How does a small protein get a grip on a surface where greasy side chains lie right beside charged ones? Covering the nonpolar groups releases water, which is favorable, but burying a charge without a partner is costly. That was the problem posed by this site on a glutathione S-transferase from Robiginitomaculum sp.

The target sequence was: MDKIYRLCRLDEWQAAEAQGHLLPNADDQRDGFLHLSTAEQVAITARKYYAQVPDLFLLGISMTAVEPILRWEASTSGEVYPHAYGEVPVSAVLFAKPVPRYQGQYQFTKEIFTKEIFE

The starting design, a 94-residue minibinder, was: RRRRSLLERMVRRFMRFVSAGGGGGSYDAFDTFVFDDPEEAERFLRLLSRISVREFLEEVDRLFGLDSPEMERYFARRKRKFVRFLRRVLRRRR

In silico complex, binder last:
């Protein structure tokens, strides 16, 4: 896999752009690392934590850039998630795109995980 | 196979522009986004000059689902950058 992913709000992405690196949200601050997702985990994360959140963005992050600070750790469900222990610079973000909605639900087609979307 | 209107094609190309990171924030990816059809760029610019920001945002909402004032303001700002980008494309062809 060449990318790792993060869901965030528009305002969180704008703040990260201004600071030059991704910023921890409340869960990240509590846990001590940034929560990331594989492509296969993104839709589940969106349904669990972002269902009522407008302005959802998907960040595609270079795996090579973040690999030195990644740890793959089991959640309470037993599923293994990638966690970043350290700063992720905006230069590591390969794309930042809004997630489309259909009938109030966020849509994660294969194309959203690449730079080419809306085909 | 459904044919897409000029408006829909323009908004879809706009969303590719937004997704490529062109404009806003701490970096600008204008040079990394390739748009190599100057005739279509000219058609998009003529269309953009004839429709309101509201009409533009309604089409974005229809295709991709926008229901937040913050996201509408974001796309309005990105629309202005897209217009500048299209003008740059046309200038390079002269």

All the structures and binding effects here came from prediction, and none from laboratory measurement. Every mutation was made in the binder, on the best design so far, which I'll call the current lead.

The first trial put tryptophan in place of Arg12, asparagine in place of Met15 and glutamine in place of Ser19, all in helix 1. The starting design had no reliable docking position, so these residues had no contacts to assign. Predicted engagement with the target faded. The variant found no convincing position either, leaving no structural explanation.

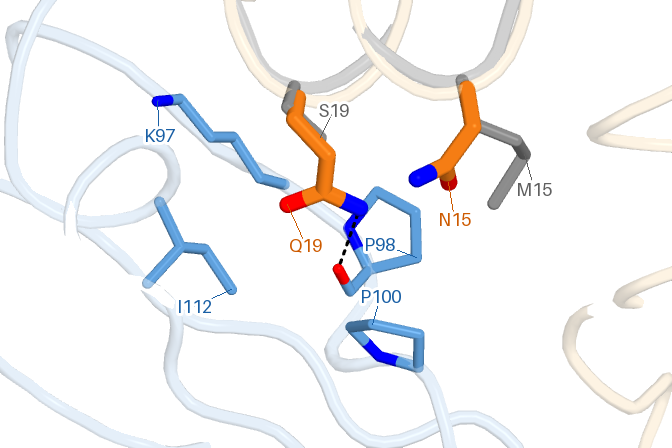
Glutamine in place of Ser19 and asparagine in place of Met15, the old binder overlaid on the new pose, with old side chains gray, new ones orange and target residues Lys97, Pro98, Pro100 and Ile112 blue. Each close-up shows one of several predicted models, with close polar atoms joined by dashes; the description keeps to bonds found in a majority of the models.

Trial 2, again on the starting design, put serine in place of Glu70 in helix 4. The computed verdict was a greatly improved binder, which became the current lead. It now docked, with Ser70 hydrogen bonding to the target's Asp55. Glutamate had probably been repelled by that carboxylate, whereas a small hydroxyl could donate a hydrogen bond to it.

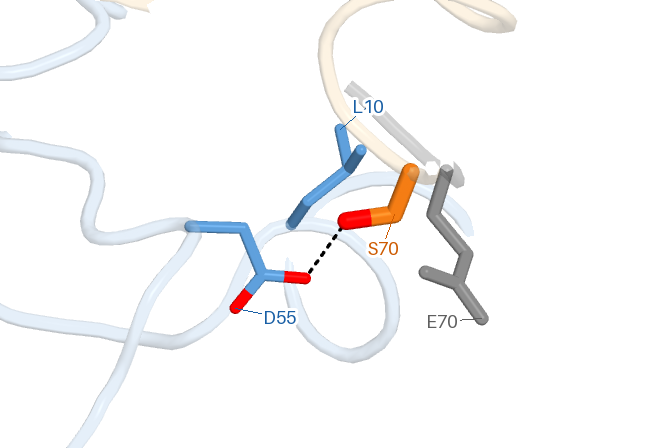
Serine in place of Glu70, with target residues Leu10 and Asp55.

Trial 3 put lysine in place of Arg12, which rested against the target's Phe118 and hydrogen bonded to the backbone of its Glu119. The prediction classed this as sharply affinity-reducing. Lysine kept the packing but lost the hydrogen bond, suggesting that the reach and geometry of arginine's guanidinium group mattered beyond its charge.

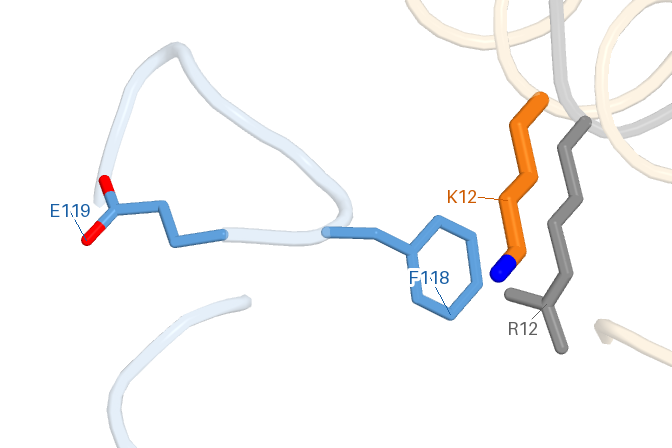
Lysine in place of Arg12, with target residues Phe118 and Glu119.

Trial 4 put leucine in place of Phe64, a helix 3 residue that lay against the target's Pro100 and Phe118 and made a backbone-to-backbone hydrogen bond with its Arg101. Predicted binding dropped. Leucine kept all that and added the target's Pro98, but the binder's Leu66, Ser68 and Met71 lost packing contacts, and its Asp67 approached the like-charged target Asp55. A flat ring perhaps seated this region better.

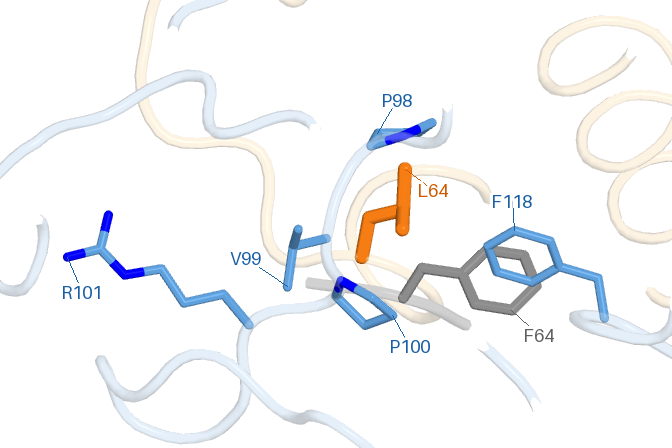
Leucine in place of Phe64, with target residues Pro98, Pro100, Arg101 and Phe118.

Trial 5 put leucine in place of Val53, in helix 3, which had no stable contact with the target. This was likely a far poorer binder than the current lead. Leucine made no stable contact either, so the interface offered no explanation.

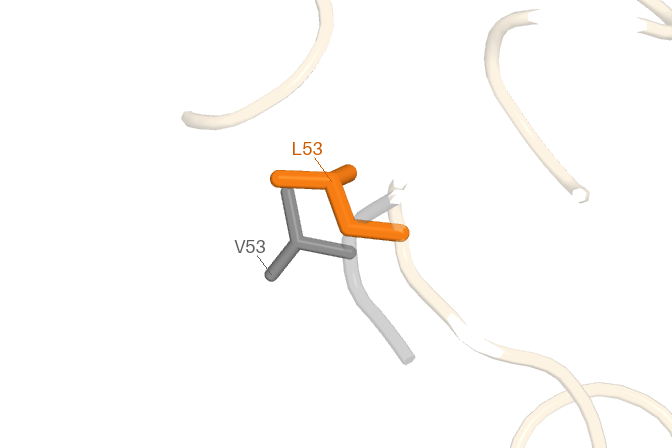
Leucine in place of Val53, with no target residue close enough to draw.

Trial 6 put asparagine in place of Leu66, a loop residue nestled against the target's Pro98. So edited, the binder was expected to bind less strongly. Asparagine only grazed the target's Arg101, the binder shifted, and its Arg78 lost a salt bridge to the target's Glu17. A polar amide was presumably a poor cover for proline's nonpolar ring.

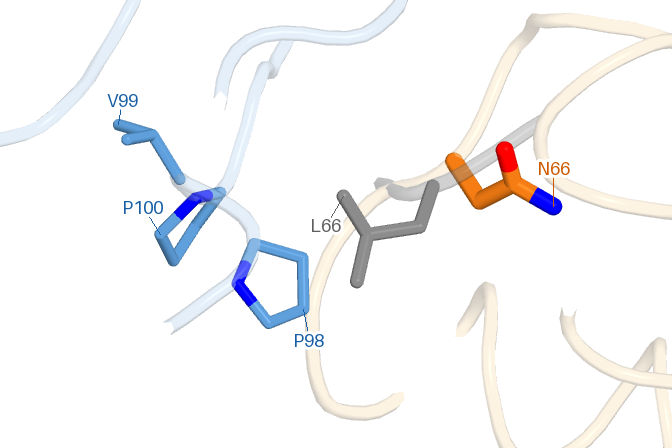
Asparagine in place of Leu66, with target residues Pro98, Val99 and Pro100.

Trial 7 put glutamate in place of Arg12, alanine in place of Phe30 and serine in place of Thr32. Arg12 held the target's Phe118 and Glu119; of the two loop residues, only Thr32 made a lasting contact, with the target's Lys115. Modelled engagement fell steeply. The binder moved, losing the Lys115 contact and its hydrogen bonds to the target's Glu119, Arg101 and Asp55. Glutamate near Glu119 was a plausible culprit, though no mutation was isolated.

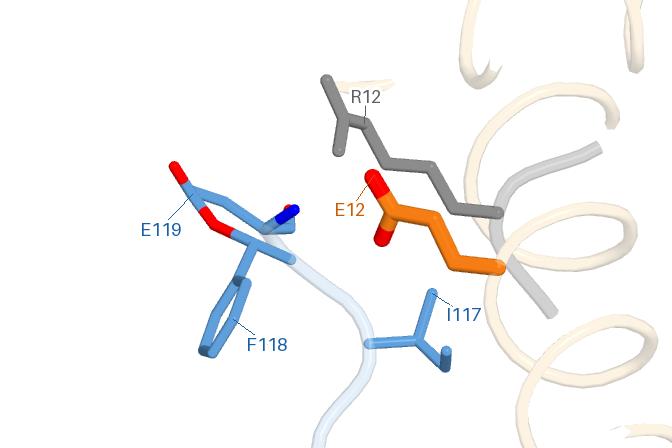
Glutamate in place of Arg12, with target residues Ile117, Phe118 and Glu119.

Trial 8 put alanine in place of Ser19, and methionine in place of both Phe64 and Leu66. Ser19 paired backbones with the target's Ala96 and touched its Lys97, while the other two covered the target's prolines and Phe118. The predicted verdict was a badly impaired binder. Ala19 and Met64 kept their contacts and each added one, but Met66 let go of the target. Flexible methionines may have fitted less snugly, though the blame could not be divided.

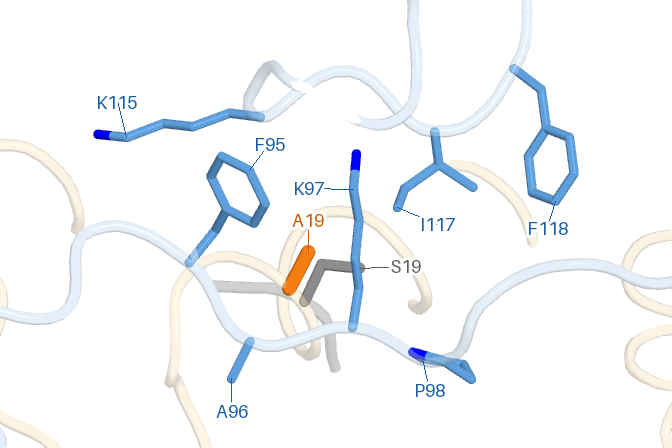
Alanine in place of Ser19, with target residues Ala96, Lys97 and Ile117.

Trial 9 put serine in place of Arg16, tyrosine in place of Phe64 and histidine in place of Arg78. Arg16, in helix 1, touched the target's Phe118 and formed a salt bridge with its Glu119; Phe64 held its usual partners; Arg78, in helix 4, paired with the target's Glu17. The combination was predicted to enhance affinity and became the current lead.

Ser16 tucked against the target's Ile117 and hydrogen bonded to the backbone of its Phe118. Tyr64 kept phenylalanine's contacts, His78 held none, and Leu66 gained the target's Pro100. Both salt bridges disappeared, as did one from the binder's Asp67 to the target's Arg101, so close fit may have outweighed charge pairing.

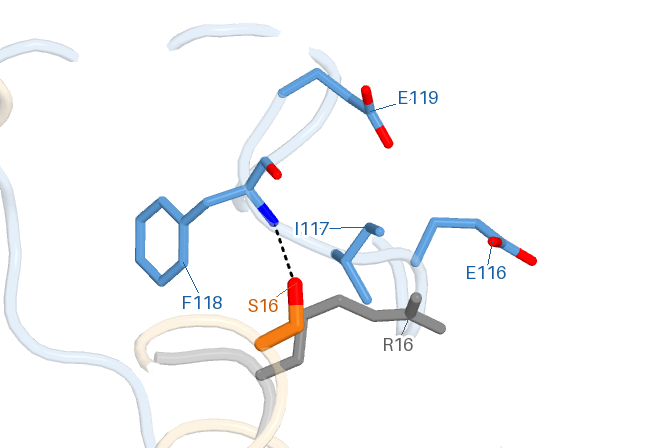
Serine in place of Arg16, with target residues Ile117, Phe118 and Glu119.

Trial 10 put proline in place of Gly21, a loop residue with no lasting target contact. Predicted binding rose, and this became the current lead. Pro21 settled against Leu94 and Phe95 on a target strand. It probably supplied nonpolar surface that glycine lacked, and may also have stiffened the loop.

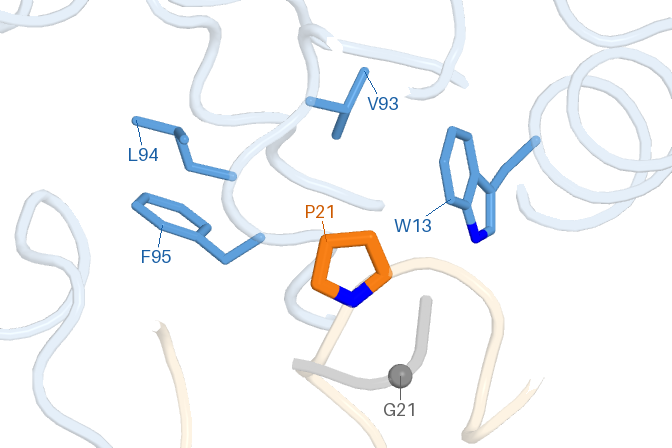
Proline in place of Gly21, the old binder overlaid on the new pose, with target residues Trp13, Leu94 and Phe95.

Trial 11 put alanine in place of Pro38, in helix 2, which did not engage the target. Predicted binding was about on par with the current lead, which stayed. Alanine also remained out of contact, and although the binder's Met15 slipped off the target's Pro98, that apparently cost little.

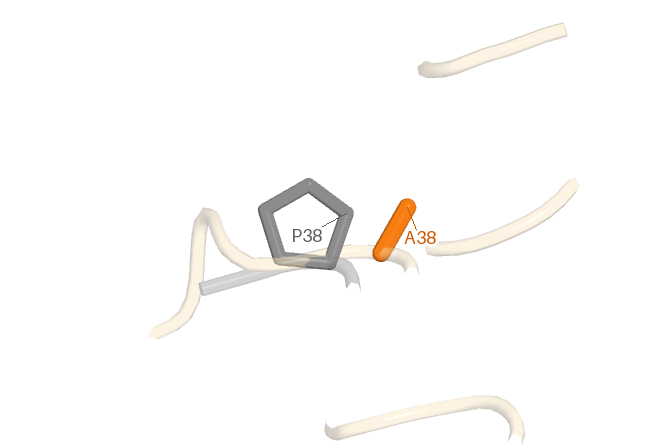
Alanine in place of Pro38, with no target residue close enough to draw.

Trial 12 put valine in place of Ser68, a loop residue touching the target's Pro54. This variant was expected to hold the target less tightly. Valine kept the contact, so the cause was unclear; a branched, nonpolar side chain may have suited the loop less well.

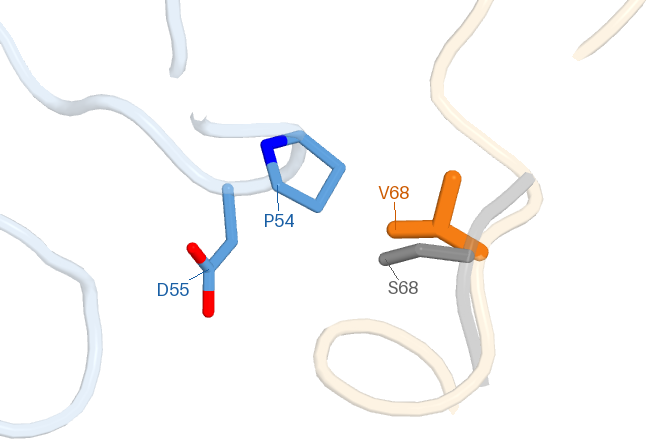
Valine in place of Ser68, with target residues Pro54 and Asp55.

Trial 13 put arginine back in place of Ser16, which in the current lead rested on the target's Ile117. Computed engagement weakened. Arginine touched Ile117 too, but did not recover its earlier salt bridge. This isolated reversal suggested that serine had contributed in trial 9, perhaps because it was easier to accommodate.

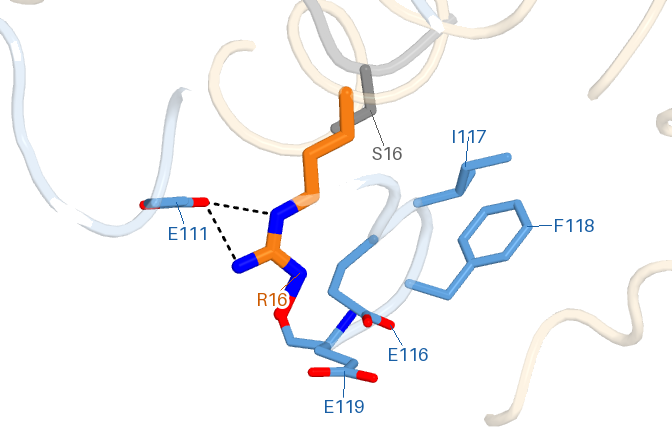
Arginine in place of Ser16, with target residues Ile117, Phe118 and Glu119.

Trial 14 put isoleucine in place of Met71, which reached from helix 4 to the target's Asp55, Phe57 and Pro98. The modelled verdict was a roughly equivalent binder, and methionine stayed. Isoleucine kept Asp55 and exchanged the other two for the target's Leu10, apparently trading one nonpolar contact patch for another.

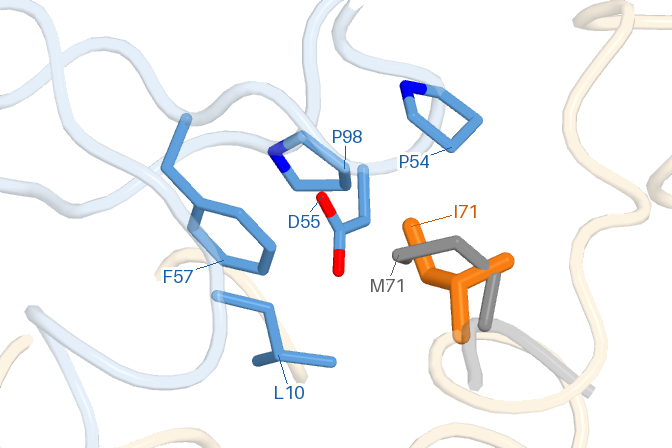
Isoleucine in place of Met71, with target residues Leu10, Asp55, Phe57 and Pro98.

Trial 15 put alanine in place of Ser70, the hydrogen bond partner of the target's Asp55. The mutation was predicted to reduce affinity. Alanine merely brushed the target's Leu10 and Asp55, and the binder's Leu66 came off both its prolines. Serine's benefit therefore seemed to involve the hydroxyl itself, beyond the removal of a negative charge.

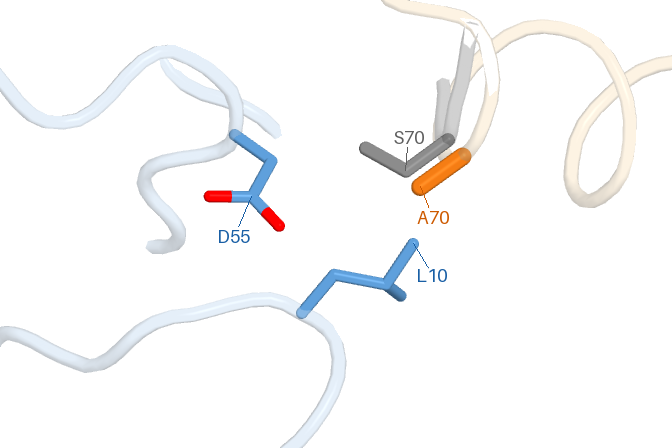
Alanine in place of Ser70, with target residues Leu10 and Asp55.

Trial 16 put arginine in place of Ser16, leucine in place of Tyr64 and tryptophan in place of Tyr74. On the target, Ser16 touched Ile117, Tyr64 held Pro100, Arg101 and Phe118, and Tyr74, in helix 4, covered Leu10 and Phe57. Predicted binding dropped sharply. Leu64 and Trp74 kept those partners, but Arg16 scarcely reached Ile117, Leu66 left its prolines and Ser70 lost its hydrogen bond. A regained salt bridge from the binder's Asp67 to the target's Arg101 evidently did not compensate.

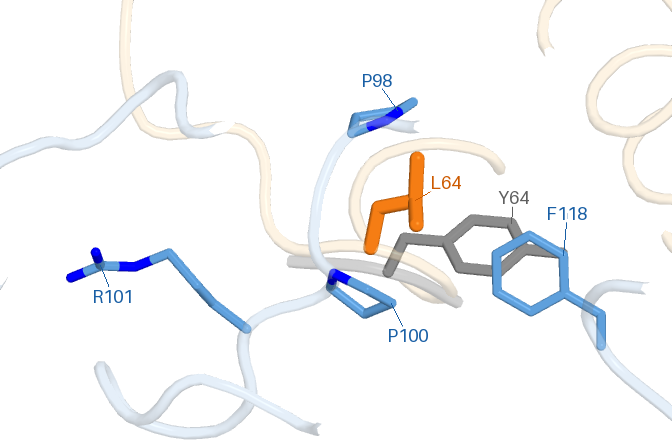
Leucine in place of Tyr64, with target residues Pro98, Pro100, Arg101 and Phe118.

Trial 17 put phenylalanine in place of Tyr74, removing the hydroxyl from the ring that lay on the target's Leu10 and Phe57. Expected binding was about level with the current lead, so tyrosine stayed. Both contacts survived, implying that the ring did the work.

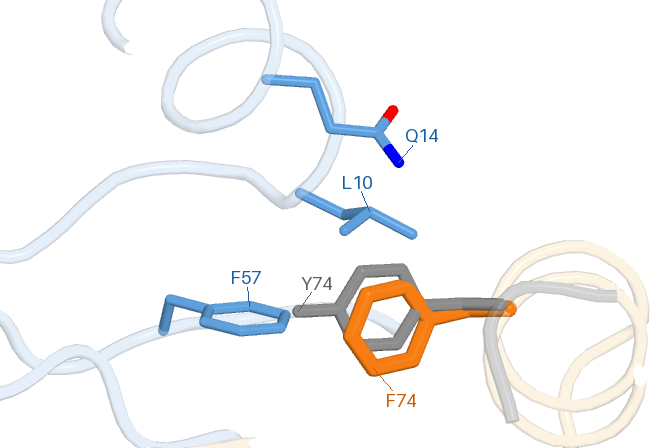
Phenylalanine in place of Tyr74, with target residues Leu10, Gln14 and Phe57.

Trial 18 put arginine in place of Ser16, tryptophan in place of Tyr74 and alanine in place of Arg80. The first two touched the target's Ile117 and its Leu10 and Phe57, respectively, while Arg80, in helix 4, had no stable partner. The variant was predicted to bind less strongly. Contacts were unchanged, and since Arg16 alone had been unfavorable, tryptophan could not be judged separately.

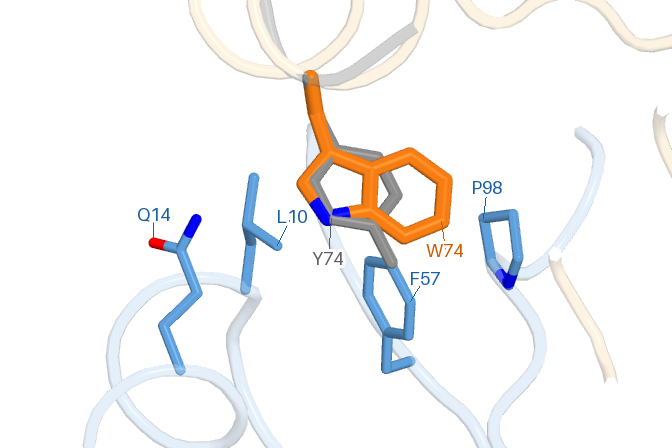
Tryptophan in place of Tyr74, with target residues Leu10, Phe57 and Pro98.

Trial 19 put arginine in place of Thr32, a loop residue that just skimmed the target's Lys115. Predicted engagement held roughly steady, and threonine stayed. Arginine brought a positive charge near that lysine, but water probably screened the repulsion.

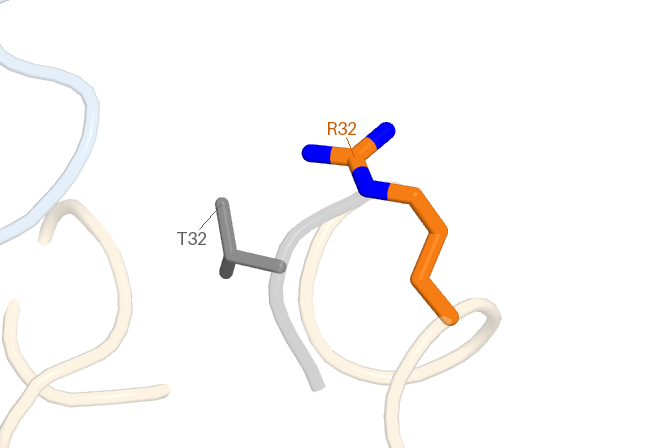
Arginine in place of Thr32, the old binder overlaid on the new pose, with no target residue close enough to draw.

The best design overall came from trial 10 and carried Ser16, Pro21, Tyr64, Ser70 and His78. It had a confidently modelled interface and far better predicted binding than the start.

Its sequence was: RRRRSLLERMVRRFMSFVSAPGGGGSYDAFDTFVFDDPEEAERFLRLLSRISVREFLEEVDRLYGLDSPSMERYFARHKRKFVRFLRRVLRRRR

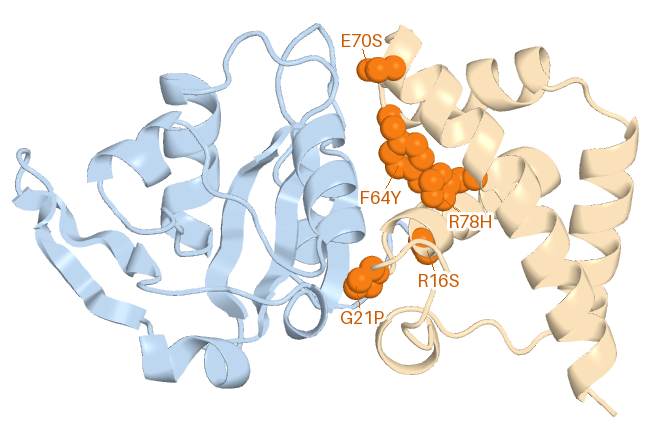
The whole final complex, with the target pale blue, the binder pale orange and side chains that differ from the start as orange spheres.

So what did this target want? The predictions favored nonpolar cover for its prolines and aromatic rings: an aromatic at binder position 64 against Pro100 and Phe118, leucine at 66 over Pro98 and Pro100, and proline at 21 against Leu94 and Phe95. Tyrosine or phenylalanine served at 74, against the target's Leu10 and Phe57, and methionine or isoleucine at 71. The binder's Met15 and Phe75 also covered the target's Pro98.

Between these, the predictions favored serines: at binder position 70 to hydrogen bond with the target's Asp55, at 16 beside its Ile117 and at 68 beside its Pro54. Backbone hydrogen bonds ran from binder positions 19 and 64 to the target's Ala96 and Arg101. Arginine was preferred to lysine at 12, though it made no steady contact in the final model.

The predictions disfavored an acid facing the target's Asp55 and, on the binder, a polar amide at 66, leucine at 53 or 64, and arginine at 16. Overall, they rewarded close fit and well-placed hydrogen bonds more reliably than salt bridges.